User: My target is a DUF2187 domain-containing protein from Levilactobacillus: MAEIKIGDYVAAEKFGPLEHDFTGEVTKVYDNSVLVEIREYDPADKTAVGDMNNRAVVRKTAAKVTGHVADEN

My starting design is an antibody Fv: VH: EVQLVQSGAEVKKPGASVKVSCKASGYGFKTYSLHWVRQAPGQGLEWIGYIWLLRLRPTYARKFQGRVTMTADTSTSTVYMELSSLRSEDTAVYYCARLAVYRSYNRSYWGQGTLVTVSS VL: DVQVTQSPSSLSASVGDRVTITCRSSQSVSSGNGNNTLSWYLHKPGKAPQLLIYEISNRASGVPDRFSGSGSGTDFTLTISSLQPEDFATYYCQQYDVDSSTFGQGTKVEIK

Folding the sequences together gives this model.
């Protein structure tokens, strides 16, 4: 399986206070999880995302790479 | 290269509908939302809404609720915007765009625009 | 709905002038909060809009140093430090949140 890297854009499964899946940019990689800056999300989760300061720690198994920021530059 | 290519100009009568297409290429289609923005003659830019392509979920500006429908065909990487019950004030150039509305997106990409003319 | 008001609606200036355009949003925009943001665009006749500034103060890729953005809360400013002939255009600010967006009415910058 491809390894998730800093700068990857991921689709992440809903969890915790979030009712819906979301997407975002990976800013840090840990052993079993990644820190995701949340970019796109269901508007119903607006308050929850704001309470999380637009950041989520997501297990690598709950995230799928959808792109990489540098590949578009 | 990222490109957004729109369908050609349309002439419509009041009360009709129009469906404008926007074909995306050069990036992962589902990675980013696509927005629709229009500009009527002599007027400013007006945001219509966007479709979140991961979940195929549109969000519309209040002014257009009930008259606009945004859909996508992921197999052809194409987004559609349909505007119904057209009036003369809907005459405008319609743009699809990938907007830089969050940090880390230091560019925007715009289609070439589609002129829709509504006249009797 | 969020209202976004630009000032002035138009201006005339000479090459080399410092130009300042302001944008007021009826809803607060917080840097780093992530709930909403404010951007600036340039639009010339016959061309698609061009991003100048995103997230209040960040220059978009390829945008010259003479363009800068600033502001906080409800009041925001685009500054062109030394106007060039290619800068005549209409400028728009845009407020965006996940559920809504509004462009300002635009500011037409004309070269004398």
């Amino acid at each position: 399986m491809a390894e998730i890297k800093i700068g990857d854009y991921v689709a992440a499964e809903k969890f915790g206070p979030l009712e819906h899946d979301f997407t975002g940019e990976v800013t840090k990689v840990y052993d079993n999880s990644v820190l995701v800056e949340i970019r796109e999300y269901d508007p119903a989760d607006k308050t929850a995302v704001g309470d999380m300061n637009n950041r989520a720690v997501v297990r690598k198994t709950a995230a799928k790479v959808t792109g990489h920021v540098a590949d578009e530059n | 290269e990222v490109q957004l290519v729109q369908s050609g100009a349309e002439v419509k009568k009041p009360g009709a509908s129009v469906k404008v297409s926007c074909k995306a290429s050069g990036y992962g289609f589902k990675t980013y939302s696509l927005h629709w923005v229009r500009q009527a003659p002599g007027q400013g830019l007006e945001w219509i809404g966007y479709i979140w392509l991961l979940r195929l979920r549109p969000t519309y500006a209040r002014k257009f609720q009930g008259r606009v429908t945004m859909t996508a065909d992921t197999s052809t990487s194409t987004v559609y915007m349909e505007l119904s019950s057209l009036r003369s004030e809907d005459t405008a150039v319609y743009y699809c765009a990938r907007l830089a509305v969050y940090r880390s997106y230091n560019r925007s990409y715009w289609g070439q625009g589609t002129l829709v003319t509504v006249s009797s | 709905d969020v209202q976004v008001t630009q000032s002035p609606s138009s201006l005339s200036a000479s090459v080399g002038d410092r130009v300042t355009i302001t944008c007021r949003s009826s809803q607060s925009v917080s840097s780093g909060n992530g709930n909403n943001t404010l951007s600036w665009y340039l639009h010339k006749p016959g061309k698609a809009p061009q991003l100048l500034i995103y997230e209040i103060s960040n220059r978009a890729s390829g945008v010259p140093d003479r363009f800068s953005g600033s502001g906080s809360g409800t009041d925001f400013t685009l500054t062109i430090s030394s106007l060039q002939p290619e800068d005549f255009a209409t400028y728009y600010c845009q407020q965006y949140d996940v559920d809504s967006s509004t462009f300002g009415q635009g500011t037409k910058v004309e070269i004398k």

How does it sit?

Reply: Every structure and binding effect here is computed rather than measured. Numbering is sequential along each chain; binder residues are marked VH or VL, and the rest are the target's.

VH Trp52 lies against Phe22, Glu40, Tyr41 and Asp42. VH arginines pair with Asp21, Glu37, Asp42 and Glu72, while VL Asp97 and Asp99 pair with the target's Lys46.

User: VH Arg103 pairs with Glu37 but sits near Arg39. If I introduce VH Arg103→Leu, does binding go down?

Reply: No, predicted binding holds steady. Leucine makes no lasting contact. Losing the salt bridge may be offset by ending the repulsion from Arg39.

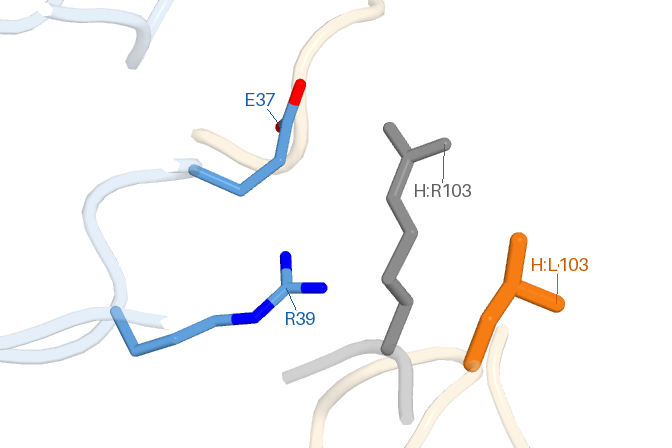
VH Arg103→Leu near Glu37 and Arg39, with the old side chain gray, the new one orange and target residues blue. Dashes in these pictures mark polar contacts in a single prediction; some don't hold up in repeat predictions, and the text doesn't count them.

User: VH Tyr32 and VH Arg98 both contact Glu72, and VH Trp52 covers the Phe22 patch. How does binding shift, if at all, with VH Tyr32→Lys, Trp52→Tyr and Arg98→Tyr?

Reply: The prediction shifts downward. Lysine pairs with Glu72, but VH Tyr98 lets go of it. VH Tyr52 trades Phe22 packing for a hydrogen bond to Asp21's backbone, and VH Leu54 leaves Ala11 and Thr23. Lost packing may contribute, though no mutation is isolated.

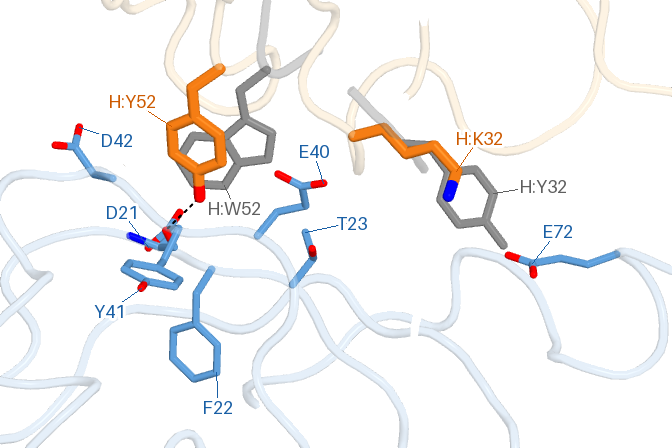
VH Trp52→Tyr and Tyr32→Lys, with target Asp21, Phe22, Glu40 and Glu72.

User: VH Arg57 pairs with Asp42, and VH Arg98 with Glu72. Do VH Arg57→Gln and Arg98→Lys make a better binder?

Reply: No, it is predicted to be no different. Glutamine hydrogen-bonds to Asp42 and lysine keeps the Glu72 salt bridge, so both acids seem adequately partnered.

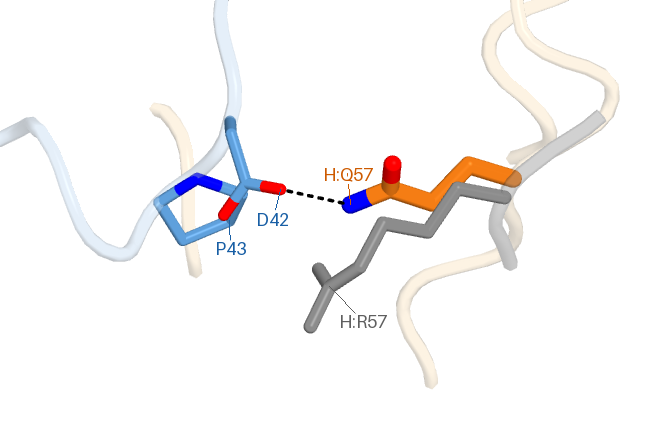
VH Arg57→Gln beside Asp42 and Pro43.

User: VH Tyr32 contacts Glu72, VH Arg57 meets Asp42, and VH Tyr105 rests on Tyr9. Assume VH Tyr32→His, Arg57→Thr and Tyr105→Asn are introduced. Is binding predicted to drop?

Reply: No, it's predicted to rise, and this becomes the working design. Histidine packs against Tyr9 and Glu72 and hydrogen-bonds to Arg39 and Glu72, while the other two lose their contacts. Its compact polar ring may suit this mixed-charge spot, but the credit belongs to the trio.

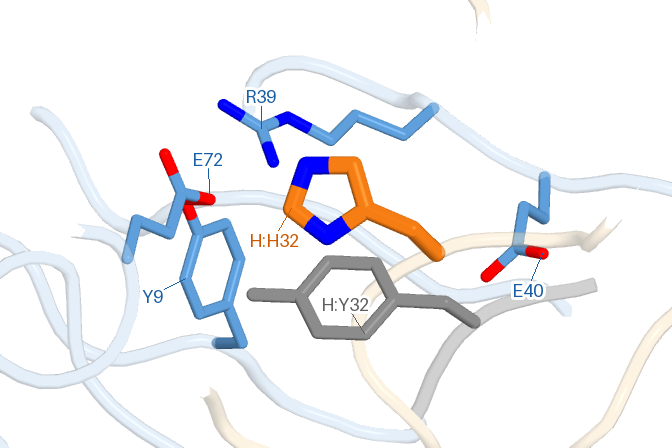
VH Tyr32→His among Tyr9, Arg39, Glu40 and Glu72.

User: VH Arg103 pairs with Glu37; VL Gly34 and VL Asn35 hydrogen-bond to Asn54, the latter also to Arg39 and Tyr41. Which binds more tightly, the working design or the variant with VH Arg103→Gln, VL Gly34→Val and VL Asn35→Arg?

Reply: The working design, by prediction. All three replacements only graze the target, so the lost salt bridge and hydrogen bonds are the likely cost.

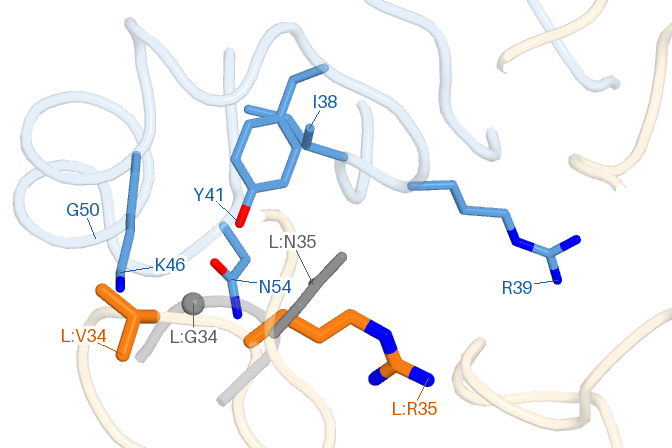
VL Asn35→Arg and Gly34→Val near Arg39, Tyr41 and Asn54.

User: VL Gly32 has no stable contact, and VL Asn33 brushes Gly50, Asn53 and Asn54. If I introduce VL Gly32→Gln and Asn33→Tyr, does binding go down?

Reply: No, modelled binding holds steady. Glutamine stays unengaged, and tyrosine leans on Asn53, apparently adding little.

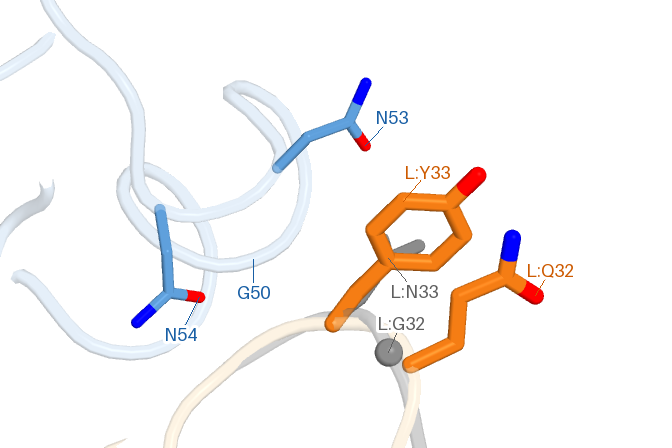
VL Asn33→Tyr and Gly32→Gln near Gly50, Asn53 and Asn54.

User: VH Trp52 still covers its patch, while VH Arg98 now only skims Glu72. How does binding shift with VH Trp52→Met and Arg98→Ser?

Reply: The prediction shifts far downward, and the binder changes position. Methionine just reaches Asp21, and serine holds nothing. A flexible chain probably cannot replace a broad aromatic face, though serine may share the blame.

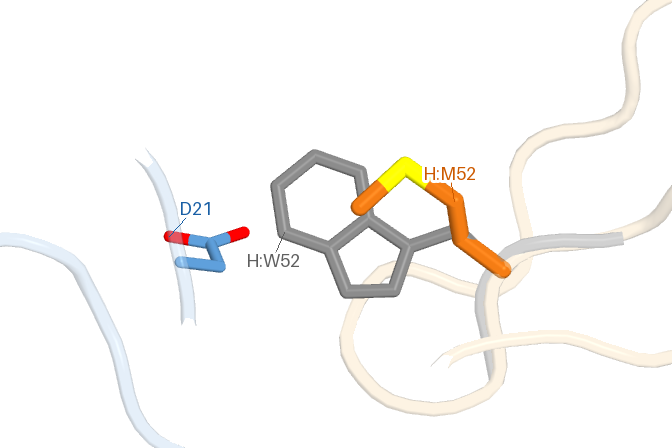
VH Trp52→Met near Asp21, with the old binder laid onto the new pose.

User: VH Trp52 touches Phe22, Glu40, Tyr41 and Asp42. Does VH Trp52→Phe alone make a better binder?

Reply: Yes, it is predicted to, and it joins the working design. Phenylalanine keeps all but the Phe22 contact. Elsewhere, VH Thr31 gains hydrogen bonds to Thr66 and VH Tyr27 settles against Glu72. The smaller ring may let the neighbouring loop seat better.

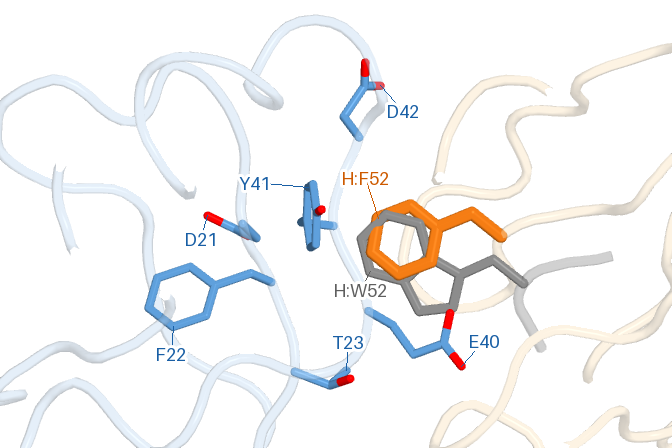
VH Trp52→Phe with Phe22, Glu40, Tyr41 and Asp42.

User: VH Ser104 grazes Arg39, and VH Tyr109 hydrogen-bonds to Glu72's backbone. Assuming VH Ser104→Ala and Tyr109→Asn, is binding predicted to drop?

Reply: No, it's predicted to stay level. Both contacts disappear, but gains elsewhere, including VH Arg103 against Asn54, may compensate.

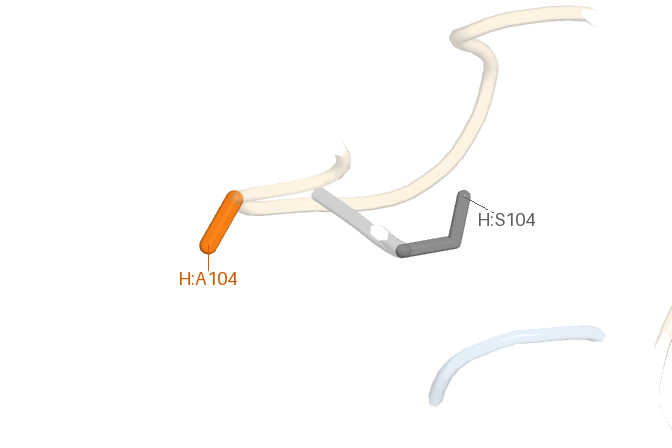
VH Ser104→Ala, with the old binder laid onto the new pose.

User: VH Tyr102 rests on Arg39; VH Asn106 and VL Ser31 have no firm partners. Which binds more tightly, the working design or the variant with VH Tyr102→Gly, VH Asn106→Pro and VL Ser31→Asn?

Reply: The working design is expected to. Glycine hardly reaches Arg39, proline meets Asn73, and VL Asn31 stays free. VH Thr31 loses its Tyr9 packing and its bond to Thr66's backbone. Glycine and proline together might reshape CDR-H3, but their effects aren't separated.

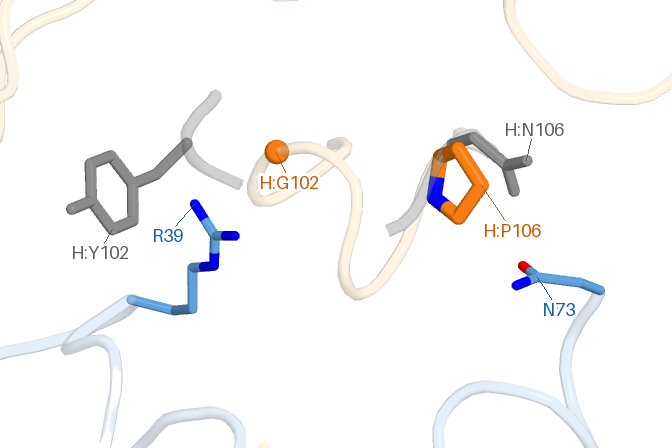
VH Tyr102→Gly and Asn106→Pro near Arg39 and Asn73, with the old binder overlaid on the new pose.

User: VH Ser104 skims Arg39, and VL Asp97 pairs with Lys46. If I introduce VH Ser104→Gly and VL Asp97→Trp, does binding go down?

Reply: Yes, predicted binding drops. Glycine still skims Arg39, while tryptophan lies against Lys46 without balancing its charge. VH Arg55 also loses His20 and Asp42. The missing salt bridges plausibly matter.

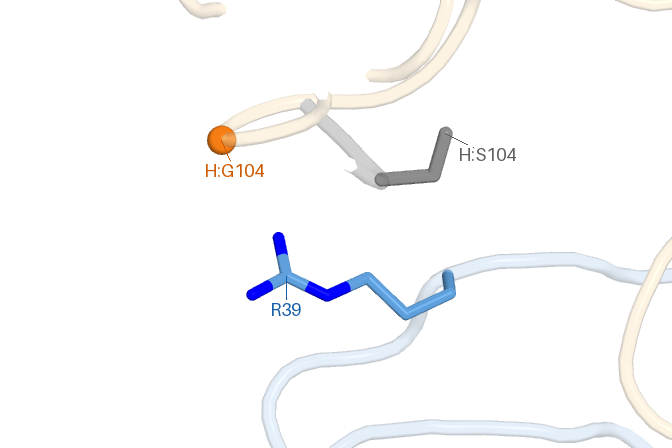
VH Ser104→Gly near Arg39, with the old binder overlaid on the new pose.

User: VH Tyr102 lies against Arg39. How does binding shift with VH Tyr102→Leu?

Reply: The prediction doesn't shift. Leucine makes only glancing contact with Arg39, suggesting that the ring's packing is dispensable.

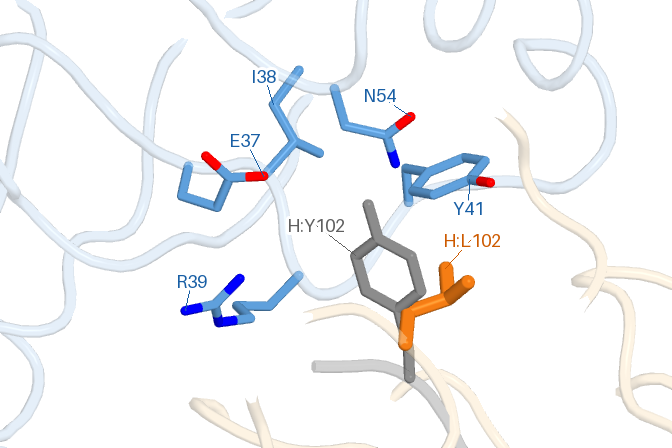
VH Tyr102→Leu near Glu37, Arg39 and Tyr41.

User: VH Arg98 pairs with Glu72, and VH Ser104 brushes Arg39. Do VH Arg98→Lys and Ser104→Thr make a better binder?

Reply: No, a far worse one by prediction. Yet lysine keeps the salt bridge and threonine hydrogen-bonds to Arg39. Although VH Arg107 leaves Asn73, the contacts don't explain so large a fall.

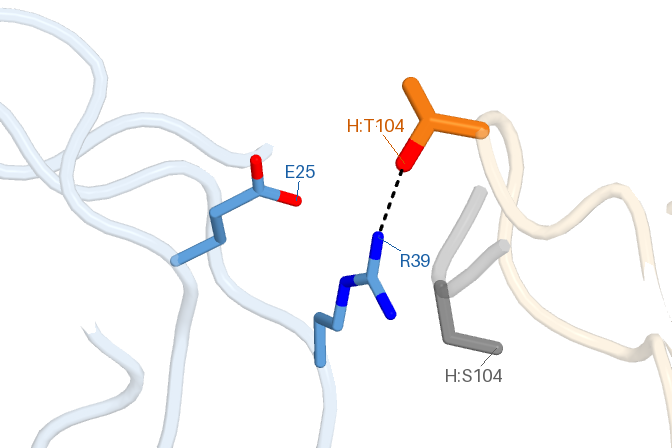
VH Ser104→Thr near Glu25 and Arg39, with the old binder overlaid on the new pose.

User: VH Val101 has no lasting contact, and VH Tyr102 leans on Arg39. Assuming VH Val101→Lys and Tyr102→Gly, is binding predicted to drop?

Reply: No, it's predicted to rise, and both mutations enter the working design. Lysine forms a salt bridge with Glu40 and a hydrogen bond to Arg39's backbone. Glycine only grazes Arg39 but may give lysine room. It also appears in an earlier losing variant, so its value may depend on its neighbours.

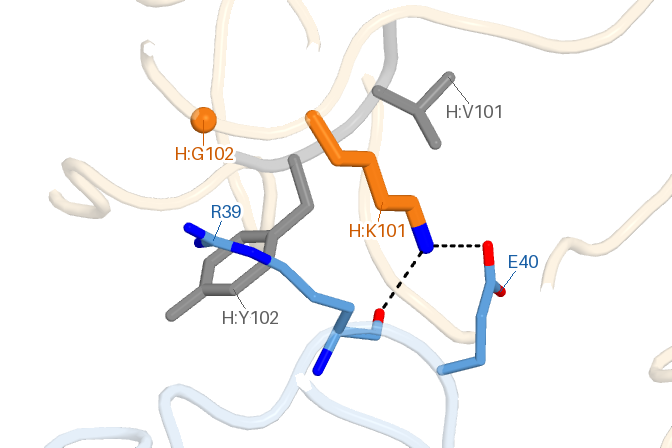
VH Tyr102→Gly and Val101→Lys near Arg39 and Glu40, with the old binder overlaid on the new pose.

User: VL Asn35 now rests on Tyr41. Which binds more tightly, the VL Asn35→Gln variant or the working design?

Reply: Neither; their predictions look equivalent. The longer amide hydrogen-bonds to Lys46's backbone instead, seemingly an even trade.

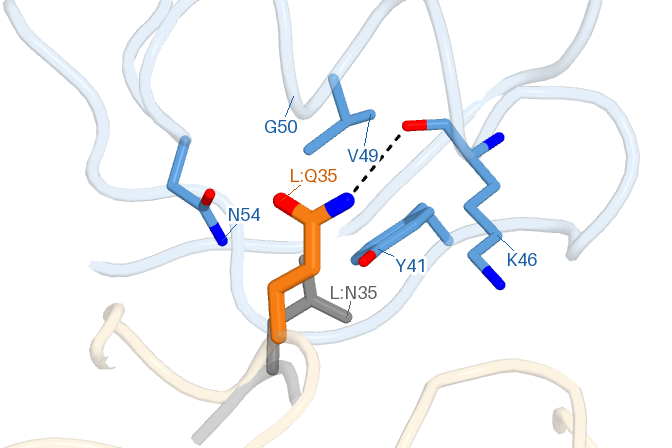
VL Asn35→Gln near Tyr41, Lys46 and Asn54.

User: VL Gln27 has no stable target partner. If I introduce VL Gln27→Val, does binding go down?

Reply: No, computed binding holds steady, probably because valine doesn't engage the target either.

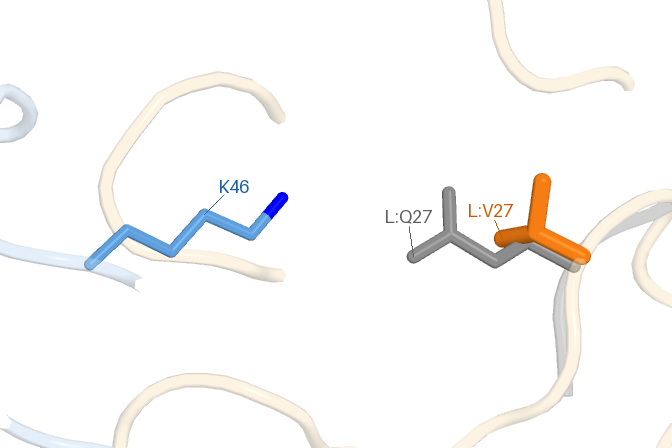
VL Gln27→Val with target Lys46.

User: VH Tyr27 lies against Glu72, and VH Thr59 just reaches Pro43. How does binding shift with VH Tyr27→Glu and Thr59→Ser?

Reply: The prediction shifts sharply downward. Neither replacement holds the target, and VH His32 loses its hydrogen bond to Glu72. Placing an acid near Glu72 probably causes repulsion, although that mutation isn't tested alone.

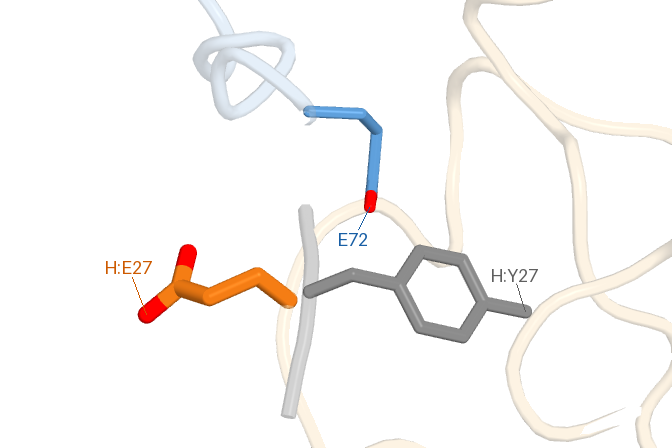
VH Tyr27→Glu with target Glu72.

User: Which design comes out best overall?

Reply: The one carrying VH Tyr32→His, Trp52→Phe, Arg57→Thr, Val101→Lys, Tyr102→Gly and Tyr105→Asn, with VL unchanged. It is predicted to bind far better than the start, with a confidently modelled interface.

Its sequence is: VH: EVQLVQSGAEVKKPGASVKVSCKASGYGFKTHSLHWVRQAPGQGLEWIGYIFLLRLTPTYARKFQGRVTMTADTSTSTVYMELSSLRSEDTAVYYCARLAKGRSNNRSYWGQGTLVTVSS VL: DVQVTQSPSSLSASVGDRVTITCRSSQSVSSGNGNNTLSWYLHKPGKAPQLLIYEISNRASGVPDRFSGSGSGTDFTLTISSLQPEDFATYYCQQYDVDSSTFGQGTKVEIK

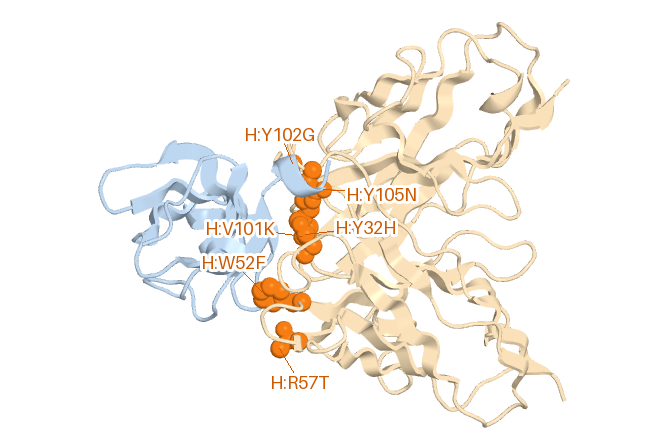
The final complex, with the target pale blue, the binder pale orange and side chains that differ from the start as orange spheres.

User: What does this target want from a binder?

Reply: The predictions favor an aromatic ring at VH 52 against Glu40, Tyr41 and Asp42; phenylalanine there is the only improvement traced to a single mutation. Beside it, hydrophobic VH Leu54 covers Ala11 and Phe22.

Around that core, they favor complementary charges: VH Lys101 for Glu40, introduced together with VH Gly102; VH Arg55 for Asp42; VH Arg98 for Glu72; and VL Asp97 and VL Asp99 for Lys46. In CDR-H1, they favor the rings of VH Tyr27 and VH His32 against Glu72, with VH Thr31 hydrogen-bonding to Thr66.

They disfavor variants that put an acid at VH 27, remove the ring at VH 52, replace the charge at VL 97 with bulk, or combine VH Lys98 with VH Thr104, though each warning rests on combined mutations. VL 27, away from the interface, appears to offer little.